# Minibinder recognition of an Actinomycetes TetR family transcriptional regulator

Target sequence: MTQPKPNDPDADPSPQPARTPNDPDADPSPQPTRRRAPSMSPEARRAMIVHVTLPLVAEYGAAVKTSQIAAAAGIGEATIFRVFKDKDELLEACIAEALRPDNVVEAIRAIPLEISLHERLHEAAAAMEAHMDRMGRVLGAMHASGFRSGPRNRSDASGQPHQRDDASGQPHQRDDASGQPRERGGRVAGIAATRAALAELFAPEQPALRLPADQLAGVLLDLLFARSRRPDAGSEPICVASLIELFLHGAFDQAKPPAEFQGGA

Starting binder: SSSSSPEPGISDVAFIIFFNGFDPEENPEDFKELIKVIFEEYDEDTRKEILEILRLFLNGQGFENPEELIKEIEEGI

Structure prediction before any mutation:
């Protein structure tokens, strides 16, 4: 009994003539030859393929083969190219997805406020580090594999492939019709959204903070990023937990510190 | 799978773009100056690698004209 891979054919010509009570004279051959797969919008199918492809891109960069992608996604190569013009478009979509801050924003917002502020900030730092690692692996693998993204990626805002006749090399604007560049919502708003999500983690301690939570979130982001950039030739960087501990001793109004930070005992 | 840490130049690009608050489209001169300062730490071959990675990043973020910005950085270095 095959849950038929609906690659099946209209070439199922030998029906079970013993058991066709419902449609023998209705010419059942016009039935859809394959069971209709779950109806997935083209956008949802693109997203599924990108998410499956990202680990392969992180490992192989542009050398990943579409047959590997198809196998990993459990689909045929033809299905990939129903929603992507070519492999380059798929790889560019993978780069864009790896660079999206939305996953880190969602991870930070999912952190329970019932755990301590130190624990909340440590979990947020871990989420940001994972995002930076993913970006670095994808960008590094694409670079190492020789992928060249350039003016050829001048699709209009609808994602429609653009002809490559850029003799001037000047891209024309085809962001969405609102004039809002997608990257502005992704780049600057992504940093702002990450900072805002981090600031929300301070809510239970808001009355005790010495600076607005937004400013404290910005300072913490700067410290975490500077830490990640520090050369480690010969010395270990301060661990994230200790950096957060040091930061928190400066984050509270000294007249009203929480009990967990009173002390200098 | 276990991937190695990003190359040092990748970390610097990530620092420049994600956390330093510069927006290359709104403050291109400040962005170029920061890159120039960072490039002082690297030899010519590493600078070229950083620029290629930066190009991938700018295109991935959908910057309107990343090649012109890259060219201006190259000429300033």
């Amino acid at each position: 009994m095959t849950q038929p891979k609906p690659n099946d054919p209209d070439a199922d010509p030998s029906p079970q003539p013993a058991r066709t009570p419902n449609d023998p004279d209705a010419d059942p051959s016009p039935q859809p030859t394959r069971r209709r797969a779950p109806s997935m919008s083209p956008e949802a199918r693109r997203a599924m393929i990108v998410h499956v492809t990202l680990p392969l891109v992180a490992e192989y960069g542009a050398a990943v083969k579409t047959s590997q992608i198809a196998a990993a996604a459990g689909i045929g190569e033809a299905t990939i190219f129903r929603v992507f013009k070519d492999k380059d478009e798929l790889l560019e979509a993978c780069i864009a997805e790896a660079l999206r801050p939305d996953n880190v924003v969602e991870a930070i917002r999912a952190i329970p406020l019932e755990i301590s502020l130190h624990e909340r900030l440590h979990e947020a730092a871990a989420a940001m580090e994972a995002h930076m690692d993913r970006m670095g692996r994808v960008l590094g693998a694409m670079h190492a594999s020789g992928f060249r993204s350039g003016p050829r990626n001048r699709s209009d805002a609808s994602g429609q492939p653009h002809q490559r006749d850029d003799a001037s090399g000047q891209p024309h604007q085809r962001d969405d019709a609102s004039g809002q560049p997608r990257e502005r919502g992704g780049r600057v708003a992504g940093i702002a959204a990450t900072r805002a999500a981090l600031a929300e983690l301070f809510a239970p301690e808001q009355p005790a903070l010495r600076l607005p939570a937004d400013q404290l979130a910005g300072v913490l982001l700067d410290l975490l990023f500077a830490r990640s950039r520090r050369p480690d030739a010969g010395s270990e960087p301060i661990c994230v937990a200790s950096l957060i501990e040091l930061f928190l001793h400066g984050a509270f109004d000294q007249a009203k510190p929480p009990a967990e930070f009173q002390g200098g005992a | 799978s276990s991937s190695s840490s990003p190359e040092p130049g990748i970390s610097d690009v990530a620092f420049i773009i994600f956390f330093n608050g510069f927006d290359p489209e709104e403050n291109p001169e400040d962005f170029k100056e920061l890159i120039k300062v960072i490039f002082e730490e690297y030899d010519e071959d590493t600078r070229k690698e950083i620029l290629e990675i930066l190009r991938l990043f700018l295109n991935g973020q959908g910057f309107e004209n990343p090649e012109e910005l890259i060219k201006e950085i190259e000429e300033g270095i």

All structures and binding effects described here were computed, not measured.

## Round 1: F19H/E26N

All told, the F19H/E26N variant was predicted to bind no differently from the starting design. In binder helix 1, F19 had packed against target M132, L221 and F225; histidine kept only F225. Binder loop residue 26, previously without a steady partner, now grazed target V188. The pose shifted, and binder D23 lost its salt bridge to target R187. Neither mutation was kept.

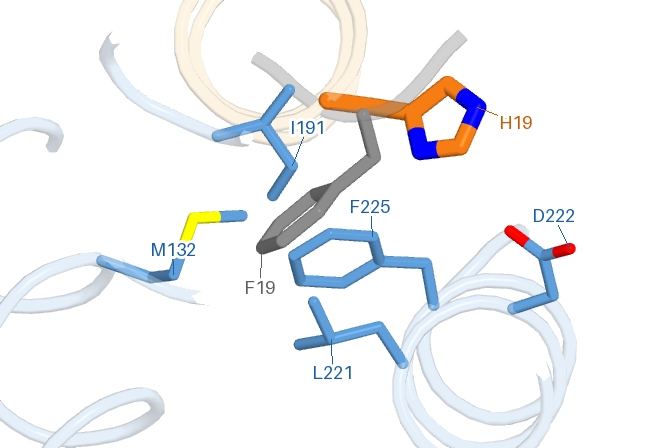
F19H near target M132, L221 and F225, with the old side chain gray, the new one orange and target residues blue. These views use one predicted model apiece and draw its polar contacts as dashes; the description keeps to bonds found in a majority of the models.

## Round 2: P6T

Predicted affinity after P6T stood level with that of the current lead, still the starting design. Neither proline nor threonine at this helix 1 position touched the target steadily, which probably explains the indifference.

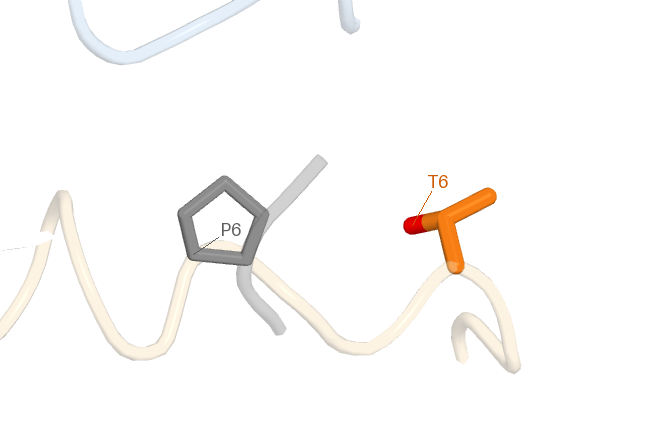
P6T, with the old binder superimposed on the new pose and no target residue near enough to draw.

## Round 3: E64Y

In simulations of the complex, the E64Y variant bound as favorably as the current lead. The binder's loop glutamate had brushed target H172, and tyrosine, in a shifted pose, brushed R154. One marginal contact replaced another, and the lead stood.

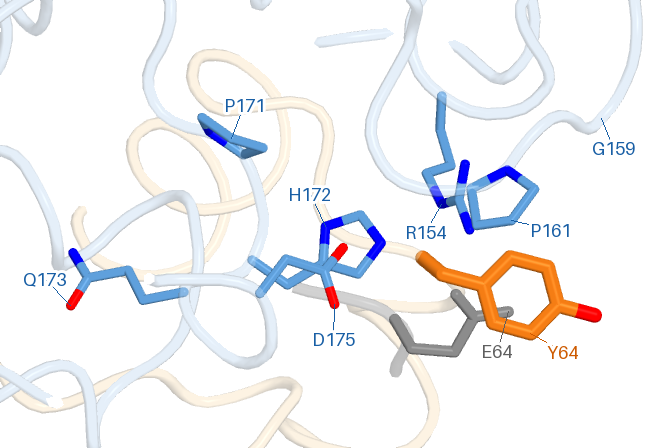
E64Y with target residues including R154, P171 and H172.

## Round 4: D23F/E52R

Overall, D23F/E52R was predicted to bind far more weakly and was discarded. Binder loop residue D23 had paired with target R187, while E52 in helix 3 had rested against target H143. Phenylalanine cannot form that salt bridge, and arginine may have been repelled by nearby target R148. The variant could not be placed reliably, however, and neither mutation could be blamed individually.

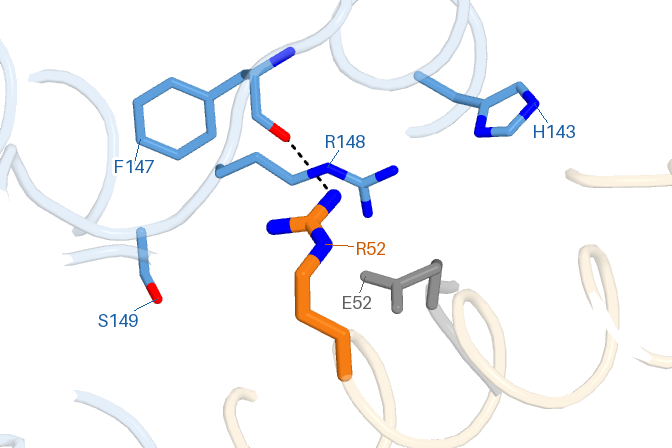
E52R with target H143, F147, R148 and S149.

## Round 5: N65S

Computed affinity after N65S matched that of the current lead, which was retained. The binder's loop asparagine had only skimmed target P171, and serine found no lasting partner. As the pose moved, binder A14 met target M135 and binder F18 met target V104. The D23 salt bridge again disappeared without a net penalty, suggesting that it was dispensable.

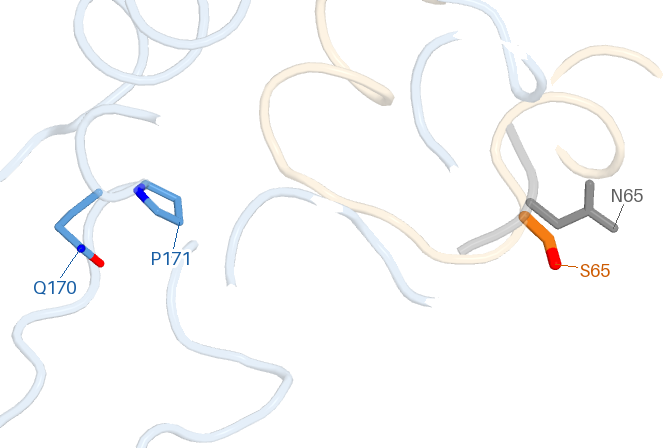
N65S beside target Q170 and P171.

## Round 6: F57K

In the modelled complex, F57K bound less favorably than the current lead and was dropped. F57, in binder helix 3, had packed against target L99 and L139. Placing a charge between these leucines would probably cost both hydrophobic packing and hydration, although no dependable pose emerged to confirm this.

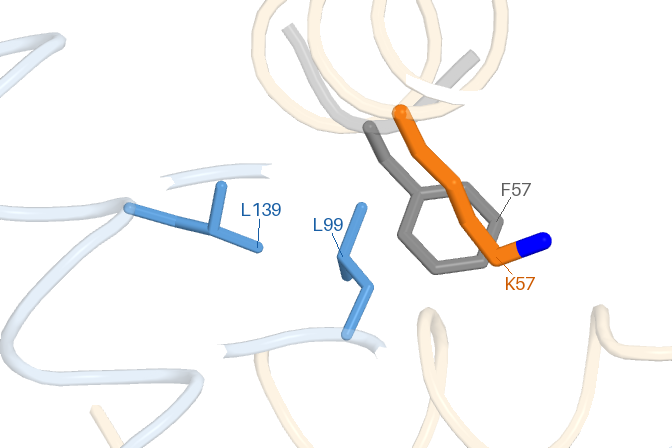
F57K with target L99 and L139.

## Round 7: F19H/N59G

On balance, F19H/N59G left predicted binding unchanged and was not adopted. Binder H19 retained target L221 and F225 but lost M132. At position 59 in binder helix 3, glycine gave up the asparagine's hydrogen bonding to target S149. The shifted pose also brought binder R55 near the like-charged target R148. The contacts do not explain why these changes carried no net cost.

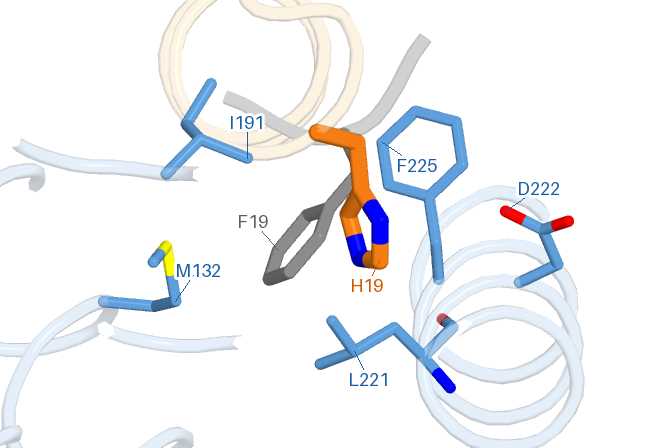
F19H with target M132, I191, L221, D222 and F225.

## Round 8: D12A

Affinity after D12A was computed to be about that of the current lead. In binder helix 1, alanine lost the aspartate's glancing contact with target R229, apparently too slight to matter. A shift in pose brought binder I10 onto target G140 and binder F18 onto target M128, but the lead was unchanged.

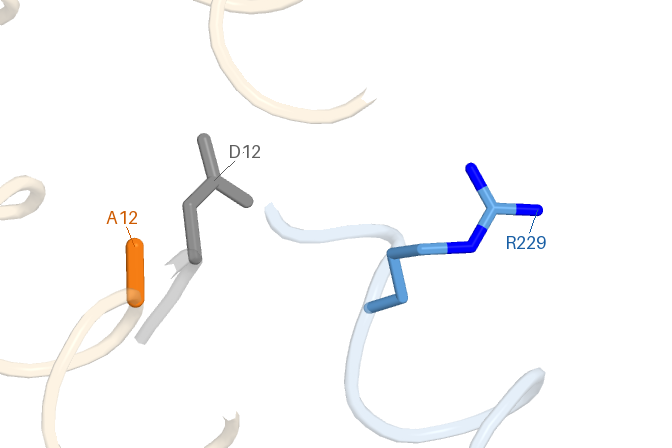
D12A near target R229.

## Round 9: S11K/F18Q

In simulations, S11K/F18Q bound far more favorably than the current lead and replaced it. Both mutations lay in binder helix 1. S11 had lacked a steady partner, whereas lysine packed against target M132 and formed a salt bridge with D133, a good match for its long hydrocarbon stem and charged tip. Binder F18 had packed against target P101, H131 and I191; glutamine instead hydrogen-bonded to H131 and the L99 backbone, satisfying polar groups that a phenyl ring could not.

The pose shifted, adding packing of binder D12, A14 and F15 against target F225, M135 and M128, respectively. Binder F19 left target L221, and binder Q61 left target R187. Neither mutation was tried alone, so the credit belonged to the pair.

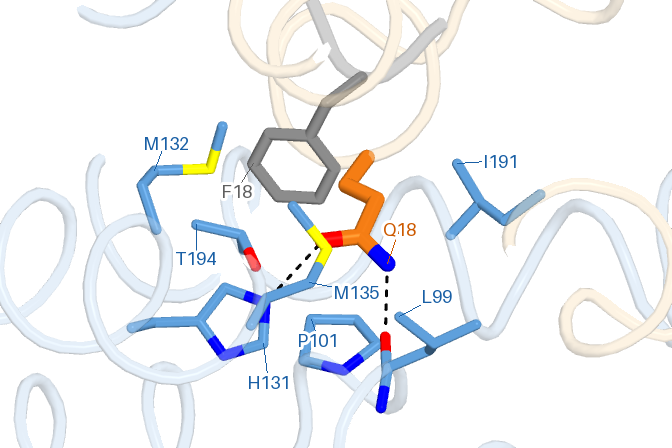
F18Q with target residues including L99, P101, H131 and I191.

## Round 10: I38V

All told, I38V was predicted to bind no differently from the new lead and was set aside. Isoleucine and valine in binder helix 2 both just reached target R229, so the missing methyl group probably mattered little.

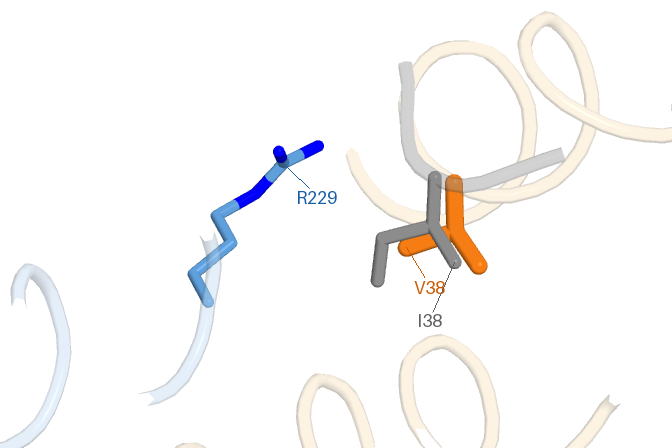
I38V near target R229.

## Round 11: G60F

Predicted affinity after G60F stood above that of the current lead, and the mutation was carried forward. Glycine in binder helix 3 had scarcely reached target A96 and L99. Phenylalanine packed against target E92, I95, A96 and R152, apparently covering unused surface formed by nonpolar side chains and the stems of charged ones. Meanwhile, binder L56 exchanged target M142 and H143 for L139, and binder E64 gained a salt bridge to target R184.

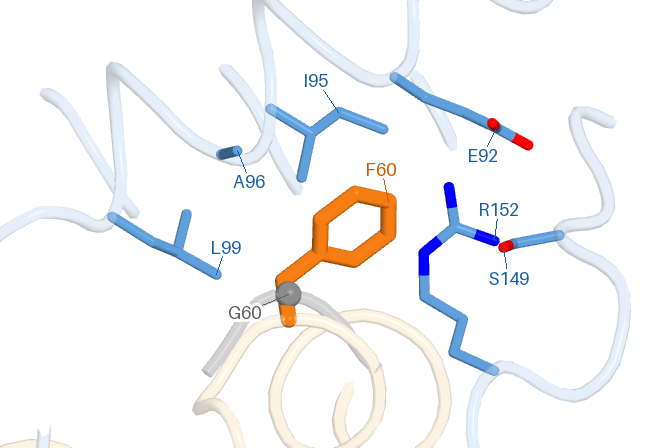
G60F with target E92, I95, A96, L99, S149 and R152.

## Round 12: E7I

In the modelled complex, E7I bound as favorably as the current lead and was not kept. The glutamate in binder helix 1 had sat near the like-charged target D133. Isoleucine removed that pairing and packed against target G136, while binder E52 gained a salt bridge to target R148. Why these plausible gains brought no benefit was unclear from the contacts.

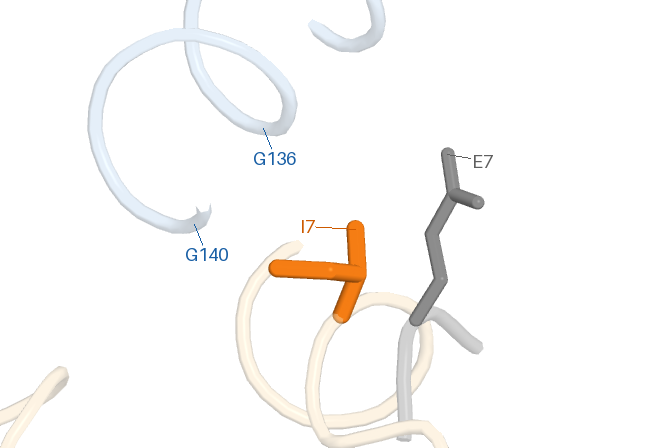
E7I beside target G136 and G140.

## Round 13: I53M

Overall, I53M was predicted to bind more strongly and became the current lead. Isoleucine in binder helix 3 had packed against target L139 and H143. Methionine kept both and also reached target G140, while binder F60 gained target L99. The longer, unbranched side chain probably fitted better into the hollow that glycine leaves on the target helix.

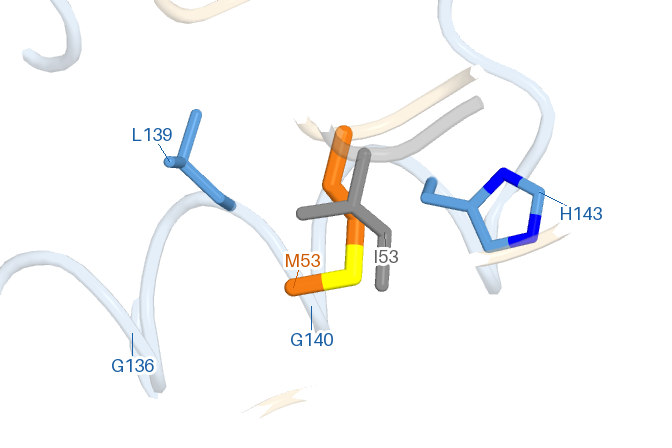
I53M with target G136, L139, G140 and H143.

## Round 14: I10T

Computed affinity after I10T fell far below that of the current lead, and the mutation was rejected. I10 in binder helix 1 had packed against target L139; the smaller, polar threonine met G136 instead. The pose shifted, separating binder F57 from target L139 and breaking the salt bridge of binder E64. Isoleucine thus appeared to support a hydrophobic cluster shared by binder helices 1 and 3.

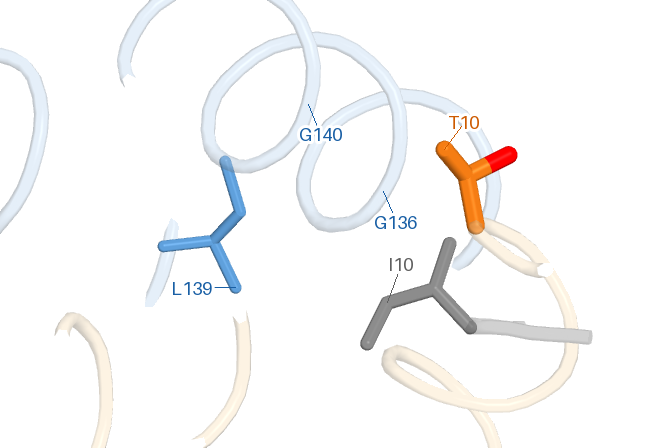
I10T with target G136, L139 and G140.

## Round 15: E52H

In simulations, E52H bound as favorably as the current lead, which was retained. Histidine in binder helix 3 lay against target H143 as glutamate had, suggesting that this contact needed no negative charge. Binder F15 gained target L221, while binder E64 lost its salt bridge.

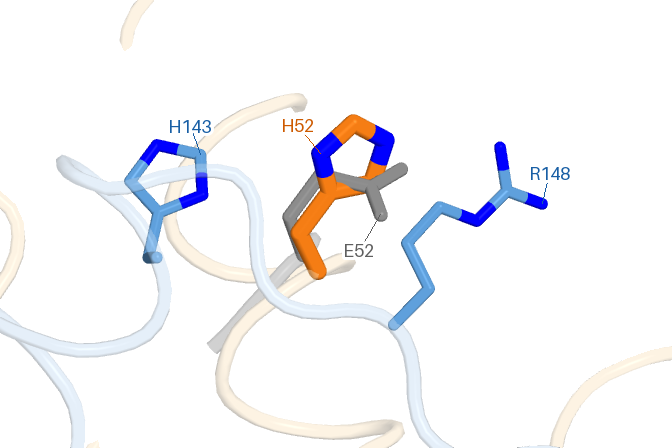
E52H with target H143 and R148.

## What the target favors

The best design carried S11K/F18Q/I53M/G60F. Its interface was modelled with confidence, and it was predicted to bind far more strongly than the starting design.

Final binder: SSSSSPEPGIKDVAFIIQFNGFDPEENPEDFKELIKVIFEEYDEDTRKEILEMLRLFLNFQGFENPEELIKEIEEGI

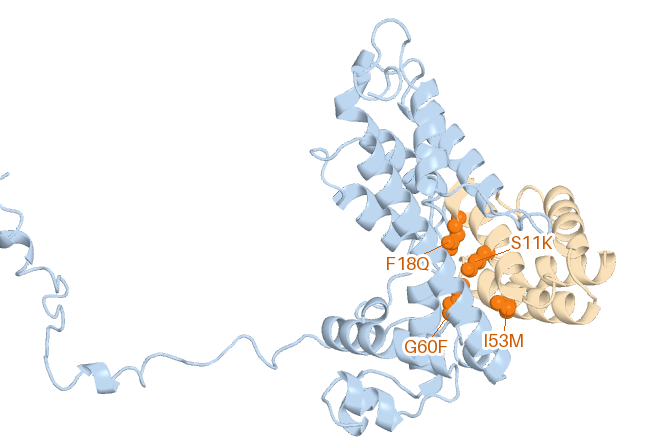
The final complex, with the target pale blue, the binder pale orange and side chains that differ from the start as orange spheres.

The predictions favor hydrophobic coverage of target L139 and its neighbors by binder I10, M53, L56 and F57. Position 53 preferred flexible methionine reaching target G140, and position 60 preferred phenylalanine to glycine beside target I95, A96 and L99. Binder F15 and F19 covered further nonpolar surface around target M128, although position 19 tolerated histidine in both paired variants.

Polar residues were favored where they met specific partners: binder K11 with target D133, together with binder Q18 at target H131 and the L99 backbone. Mutations at binder positions 6, 7, 12, 38, 64 and 65 made little predicted difference, as did histidine at 52. The predictions argue against a small polar residue at 10, a positive charge at 57, and the D23F/E52R combination.